We started from a nanobody modelled against a bacterial calcineurin-like phosphoesterase domain-containing protein.

The target: MKILCISDESDPLVYSKNIASRYADVDVVIAAGDLPLKYYEFIISSLNKPLYFVFGNHNLEFLSQFTSNVQPILQYGYTDGKMQLYPSFGGEYADGKVLYNHKHNLIIAGLGGSMRYNKGKHQFTEREMFVRMLRMVPKMLFNRIFRGRYVDILITHAAPMGLGDDTDRCHQGFSTFLTFMQWFKPRYLLHGHIHLHDMNANRYHVYKQTQVINIFQSYILEDPKLGVKGRSHGV

The starting binder: QWQLVESGGGLVQAGGSLRLSCTASGFTVEDVAMGWYRQTAGNEREWVAFIGVFGSINYADSVKGRFTISRDNAKNTVYLQMNSLKPEDTAVYYCAAWGSNGLRRSWGQGTPVTVSS

Structure prediction before any mutation:
């Protein structure tokens, strides 16, 4: 399987007339946040592939349409007596969800947002992030019983604690994501938030059975074993 | 409840033109990414055209320059204008709409198009 991963900054190689030829063999697109939705729409319209995303702590214009408990009502405006959906651009929102792609036999979970550093939106304490993880347990157990594994990929915005995070409060990683990897043993954790502008910057970490990858800007993930039927992680 | 109704299909001679319509109910077409797909017997649905919320419009290479996707917000309808039709354009054409918050694509019943040589 080949996955186009994107986060935080637009990539001129992706946002170009040559996107369809350059990325012709991509199966799935994954976005770790802090990108405008029109960038995702460009990619979807050009590649015609499923795109899974979480929000980070920026580019939050449409966050409320995806997260509100009254969101089904707020997604509909009134025009000539009809309810109107707010921007449904074709991406699949993964935050706080456990999704299954039947075509690729792929289980994707998402935990967006950053560590709380001010009164801004989509920022969480460790306790709040831990509660969000706990809400996934019923679906994880279903997957373990009927699909032989909990999850294949966790999409986050923030890094796990000690695995490519930074020392400032905004970029501090979550210990909750270490617990997630310990409990559910995803094959990958894909995150953004930490910008890799240094020539010596390291994208890669390993925690137990999980490959932790910073997908800042763009990254191609190739794994022929991903989505293979009958595979069980953590055998 | 989202509903999509395709119409405007039929039999047409090669080189002819046809306009497909997709009338939506339960949502407003200007706020939802919309598209057209087509399917021949025994094959997967093939993407044909896309019209996005944020201004993206794109076409499959096989139809570029011949087909045009558009919206009429007053009629809550998406069109596919098909010009210079070829026998290989013969298929059942489906309108598609993407939901928000991980809602799957919604399909109509389809409208058959037959292009005779």
């Amino acid at each position: 399987m080949k996955i186009l991963c994107i986060s935080d900054e637009s990539d001129p190689l992706v946002y170009s007339k040559n996107i369809a030829s350059r990325y012709a063999d991509v199966d799935v697109v994954i976005a770790a946040g802090d990108l405008p939705l029109k960038y995702y729409e460009f990619i979807i319209s050009s590649l015609n592939k499923p795109l899974y995303f979480v929000f980070g702590n920026h580019n939050l214009e449409f966050l409320s349409q995806f997260t509100s408990n009254v969101q089904p009502i707020l997604q509909y405006g009134y025009t000539d007596g009809k309810m109107q959906l707010y921007p449904s651009f074709g991406g699949e929102y993964a935050d706080g969800k456990v999704l299954y792609n039947h075509k690729h036999n792929l289980i994707i979970a998402g935990l967006g947002g950053s560590m709380r550093y001010n009164k801004g939106k989509h920022q969480f304490t460790e306790r709040e992030m831990f509660v969000r993880m706990l809400r996934m347990v019923p679906k994880m157990l279903f997957n373990r019983i009927f699909r032989g594994r909990y999850v294949d990929i966790l999409i986050t915005h923030a890094a796990p604690m000690g695995l490519g995070d930074d020392t400032d409060r905004c970029h501090q990683g979550f210990s909750t994501f270490l617990t997630f990897m310990q409990w559910f043993k995803p094959r990958y954790l894909l995150h953004g938030h930490i910008h890799l502008h240094d020539m010596n910057a390291n994208r890669y970490h390993v925690y137990k059975q999980t490959q932790v990858i910073n997908i800042f800007q763009s990254y191609i993930l190739e794994d022929p074993k991903l989505g293979v039927k009958g595979r069980s992680h953590g055998v | 409840q989202w509903q999509l109704v395709e119409s405007g299909g039929g039999l047409v001679q090669a080189g002819g033109s046809l306009r497909l319509s997709c009338t939506a109910s339960g949502f407003t077409v200007e706020d939802v990414a919309m598209g057209w797909y087509r399917q021949t017997a025994g094959n997967e649905r093939e993407w044909v055209a896309f019209i996005g919320v944020f201004g993206s419009i794109n076409y499959a290479d096989s139809v570029k320059g011949r087909f045009t996707i558009s919206r009429d917000n007053a009629k809550n309808t998406v069109y596919l204008q098909m010009n210079s039709l070829k026998p290989e354009d013969t298929a059942v054409y489906y309108c598609a709409a993407w939901g928000s918050n991980g809602l799957r694509r919604s399909w109509g019943q389809g409208t058959p198009v037959t292009v005779s040589s």

The structures and binding effects I'll describe may be plausible, but they were all computed, not measured. Numbering runs sequentially along each chain and follows no antibody scheme.

The binder's CDR2 lay against a target helix bearing E41, I44 and S45, and hydrogen-bonded to E41 through its backbone. CDR1 and CDR3 met a target loop around S88 and F89, while framework residue W47 rested on the target's N48. Each candidate was made from the running best and compared with it.

## Candidate 1: F50M

The binder's F50, in CDR2, lay against the target's E41, I44 and S45. Carrying F50M, the binder was predicted to bind worse than the starting design. No reliable pose emerged, so I can only suggest that flexible methionine covered the helix less well than a flat ring.

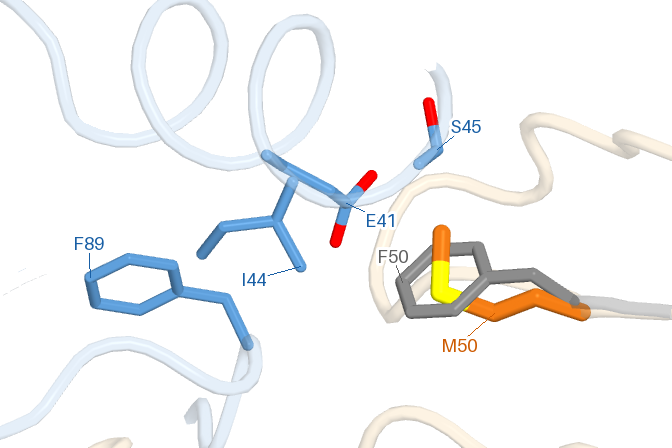
F50M overlaid on the earlier pose, with the old side chain gray, the new one orange, and target residues E41, I44, S45 and F89 blue. The close-ups each come from a single predicted structure, whose polar contacts are dashed; the text goes by what most predictions agree on, which may be fewer bonds.

## Candidate 2: A33Y

In CDR1, A33 paired its backbone with that of target S88 and touched F89. Our model estimated that A33Y diminished binding. It could not place this variant with confidence; perhaps tyrosine was too bulky where the backbones ran so close.

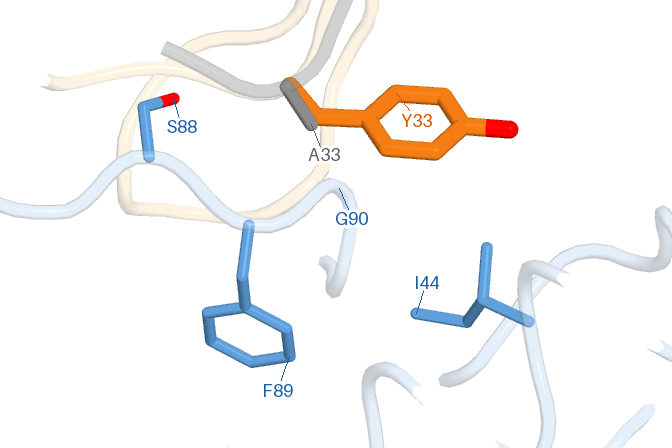
A33Y overlaid on the earlier pose, beside target I44, S88, F89 and G90.

## Candidate 3: N58D

N58, in CDR2, rested on target S45 and hydrogen-bonded to its backbone. Here's my read on N58D: probably a loss in predicted affinity. The pose was uncertain, but aspartate adds a charge and removes a side-chain hydrogen-bond donor, and either could have mattered.

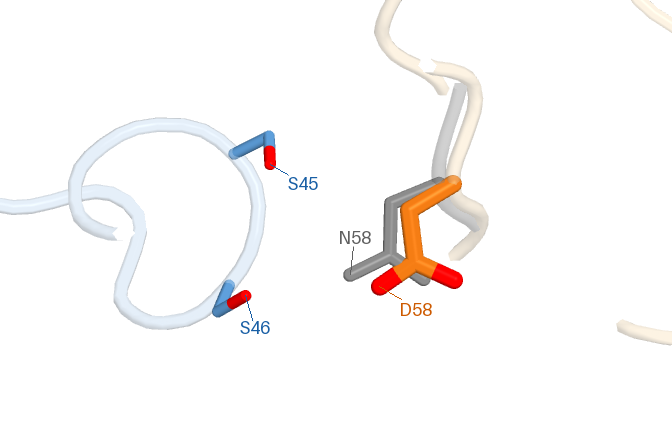
N58D superimposed on the earlier pose, near target S45 and S46.

## Candidate 4: N58S

Next, serine replaced that same asparagine beside target S45. With N58S, the binder was expected to bind worse than the running best, still the starting design. Again there was no dependable pose. The shorter side chain may have reached the helix less easily.

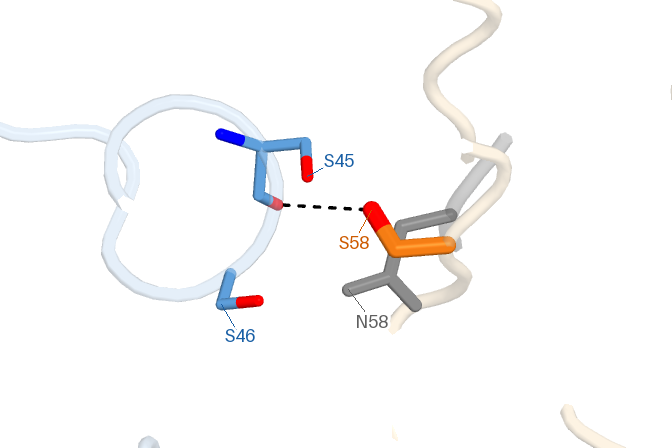
N58S with target S45 and S46.

## Candidate 5: G99S

G99, in CDR3, hydrogen-bonded through its backbone to target S88. Our model estimated that G99S boosted binding, and the mutation was carried forward. Serine kept that bond, while binder V53 gained contact with target F89. Because serine allows fewer backbone shapes than glycine, it may have steadied the loop.

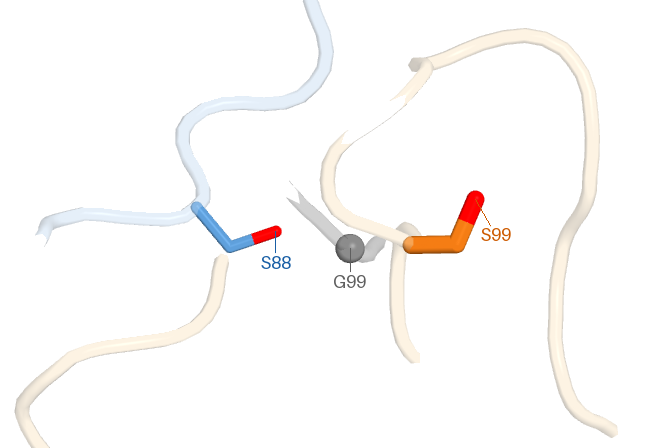
G99S beside target S88.

## Candidate 6: R105K

Further along CDR3, R105 hydrogen-bonded to target N48. My read on R105K: probably a large gain in predicted affinity. It joined G99S in the running best.

The lysine itself only grazed N48, but the pose shifted. Binder framework residue W2 settled against target Q84 and Y86, hydrogen-bonding to the latter. Meanwhile, binder D31, V53 and S99 lost their respective links to target L85, F89 and S88. I suspect the benefit came from this new seating, though the contacts don't show why lysine favored it.

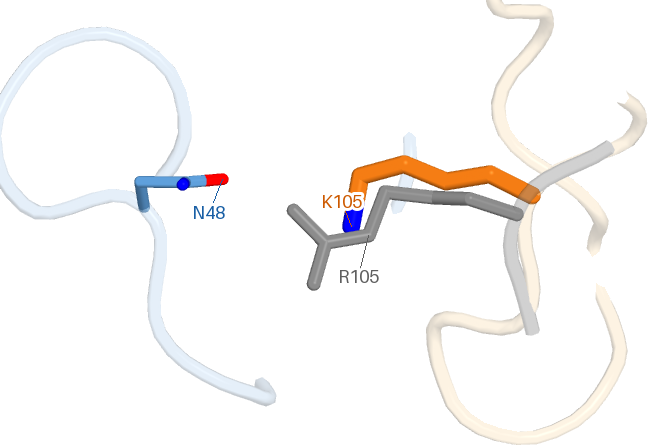
R105K beside target N48.

## Candidate 7: S99G

Binder S99 now hydrogen-bonded to target Q84, and S99G put glycine back. Carrying it, the binder was predicted to bind worse than the running best. The glycine backbone bonded to target S88, and the pose moved. Binder W47, F50 and V53 regained earlier contacts, but W2 left target Q84 and Y86. So K105 apparently needed S99 to support the new seating.

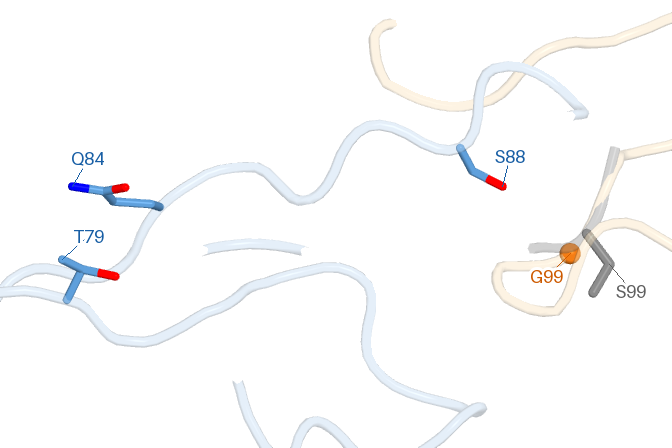
S99G with target T79, Q84 and S88.

## Candidate 8: F54H/S100T/K105N

Binder F54 sat among target L37, K38, E41, F62, P87 and F89. In CDR3, S100 hydrogen-bonded to target Q84, L85 and S88, while K105 brushed N48. Our model estimated that F54H/S100T/K105N greatly diminished binding, and it offered no trustworthy pose. Putting polar histidine into a largely hydrophobic patch was a plausible cause, but none of these mutations was tested alone.

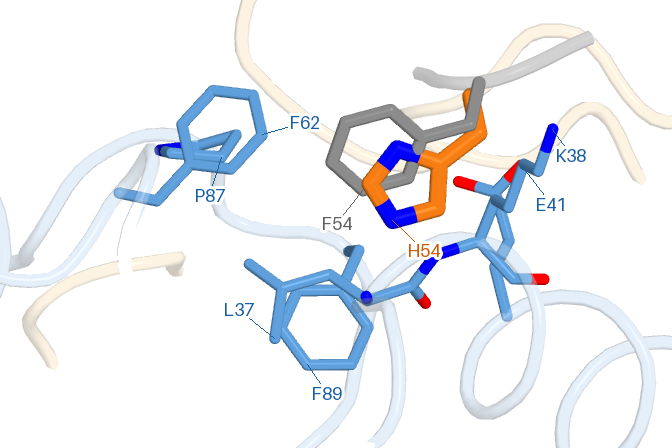
F54H overlaid on the earlier pose, among target L37, K38, E41, F62, P87 and F89.

## Candidate 9: N58S

N58S came up again, now alongside G99S/R105K, where binder N58 still bonded to the backbone of target S45. Here's my read: probably a large loss in computed affinity.

Serine kept that bond and pressed against S45, but the binder shifted. Its V53 and S99 reconnected with target F89 and S88, while W2 lost Q84 and Y86. A shorter side chain may have required a different approach to the helix, at the expense of distant contacts.

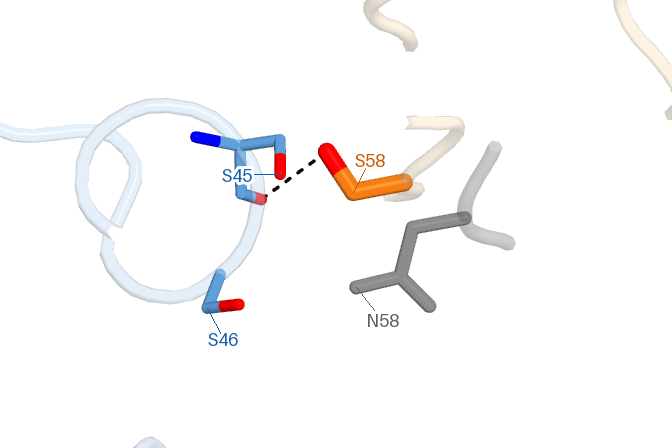
N58S near target S45 and S46.

## Candidate 10: S100N

Binder S100 held target Q84 and S88 through its backbone, and Q84 and the L85 backbone through its hydroxyl. With S100N, modelled binding was worse than for the running best. Asparagine kept the backbone bond to S88 and leaned on that residue, but let go of Q84 and L85. Binder W2 and F27 also lost target Y86. Although polar, the larger amide probably couldn't reproduce the hydroxyl's geometry.

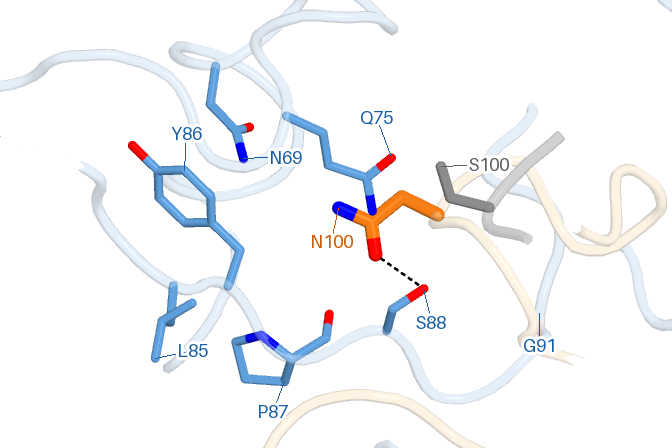
S100N with target L85, Y86, P87 and S88.

## Candidate 11: D31I

In CDR1, D31 touched target Y86 and paired backbones with S88. Our model estimated that D31I weakened binding. Isoleucine preserved the pairing but lay against target Q75 instead of Y86. Binder S99 regained its bond to S88, while W2 again came away from Q84 and Y86. Aspartate may have better supported the arrangement around that target loop.

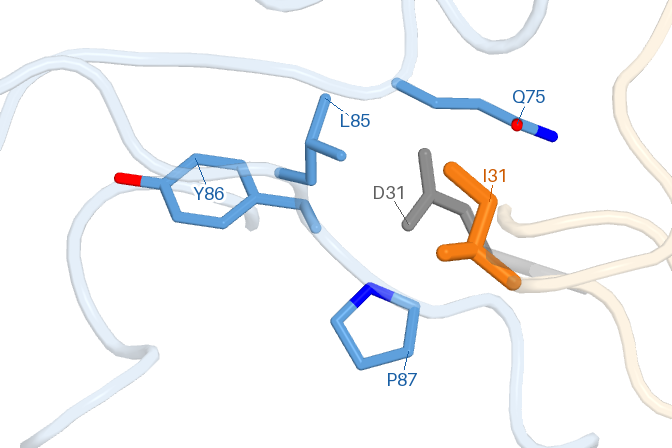
D31I with target Q75, L85, Y86 and P87.

## Candidate 12: N58Q/S100I/L103Y

Binder N58 bonded to target S45, S100 engaged Q84, L85 and S88, and CDR3's L103 rested on target K49 and P50. My read on N58Q/S100I/L103Y: probably a gain in predicted affinity. All three mutations entered the running best.

Q58 now met target F42. I100 retained the backbone bonds and nestled against target Q84, Y86 and S88. Y103 kept leucine's partners, added N48, and hydrogen-bonded to the target's own K103. Elsewhere, binder D31 reached target Y76 and F54 reached F66, although W2 and F27 lost Y86. Broader packing may have outweighed the lost hydrogen bonds, but I can't credit any single mutation.

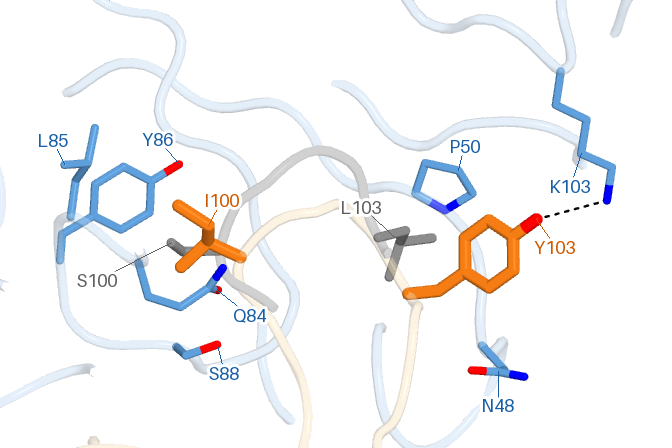
S100I and L103Y with target N48, P50, Q84, Y86, S88 and K103.

## Candidate 13: F50W

Binder F50 now lay against target E41 and S45. Carrying F50W, the binder was predicted to bind far worse than the running best, and no convincing pose was found. Tryptophan may have been too large. Together with the methionine result, this suggested a space suited to phenylalanine's size and shape.

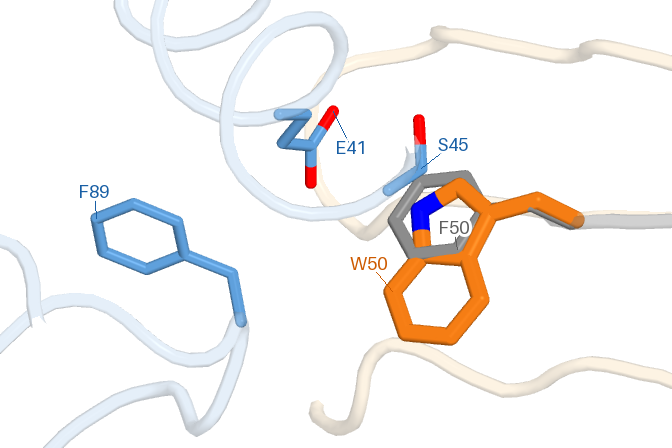
F50W superimposed on the earlier pose, near target E41, S45 and F89.

## Candidate 14: A33T

Binder A33 still paired backbones with target S88 and touched F89. Our model estimated that A33T sharply diminished binding. Threonine kept both interactions, although binder I100 lost its backbone bond to target Q84. That hardly explained so large a drop; as with tyrosine, I suspect crowding.

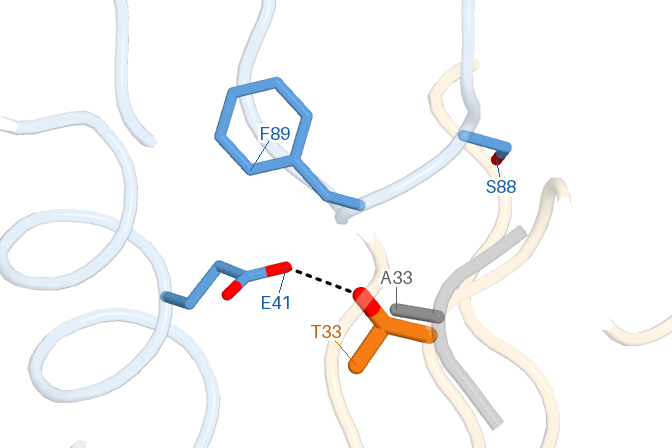
A33T with target E41, S88 and F89.

## What the predictions favor

Candidate 12 was the best overall. Carrying N58Q/G99S/S100I/L103Y/R105K, it had a confidently modelled interface and was predicted to bind far better than the start.

Its sequence: QWQLVESGGGLVQAGGSLRLSCTASGFTVEDVAMGWYRQTAGNEREWVAFIGVFGSIQYADSVKGRFTISRDNAKNTVYLQMNSLKPEDTAVYYCAAWSINGYRKSWGQGTPVTVSS

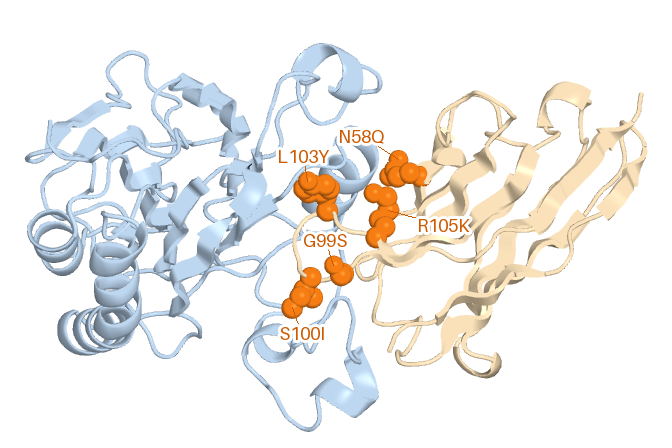
The whole final complex, with the target pale blue, the binder pale orange, and side chains that differ from the start as orange spheres.

So what does this target want? The predictions favor a binder that grips target S88 through the backbone at positions 31, 33, 98 and 100, and target E41 through the CDR2 backbone. Around those bonds, they favor a small alanine at binder position 33, aspartate at 31, and phenylalanine at 50. Phenylalanine at 54 suits the hydrophobic patch, although it was never varied alone.

In CDR3, they favor serine over glycine at 99 and lysine over arginine at 105, a pairing that brought binder W2 against target Q84. Glutamine at 58, isoleucine at 100 and tyrosine at 103 are supported only as a set.

They argue against extra bulk at binder position 33, methionine or tryptophan at 50, aspartate or serine at 58, isoleucine at 31, asparagine at 100, and the combination F54H/S100T/K105N. Several disfavored mutations kept a local hydrogen bond while distant contacts slipped, so the predictions favor side chains that let the binder engage the target's helix and loop together.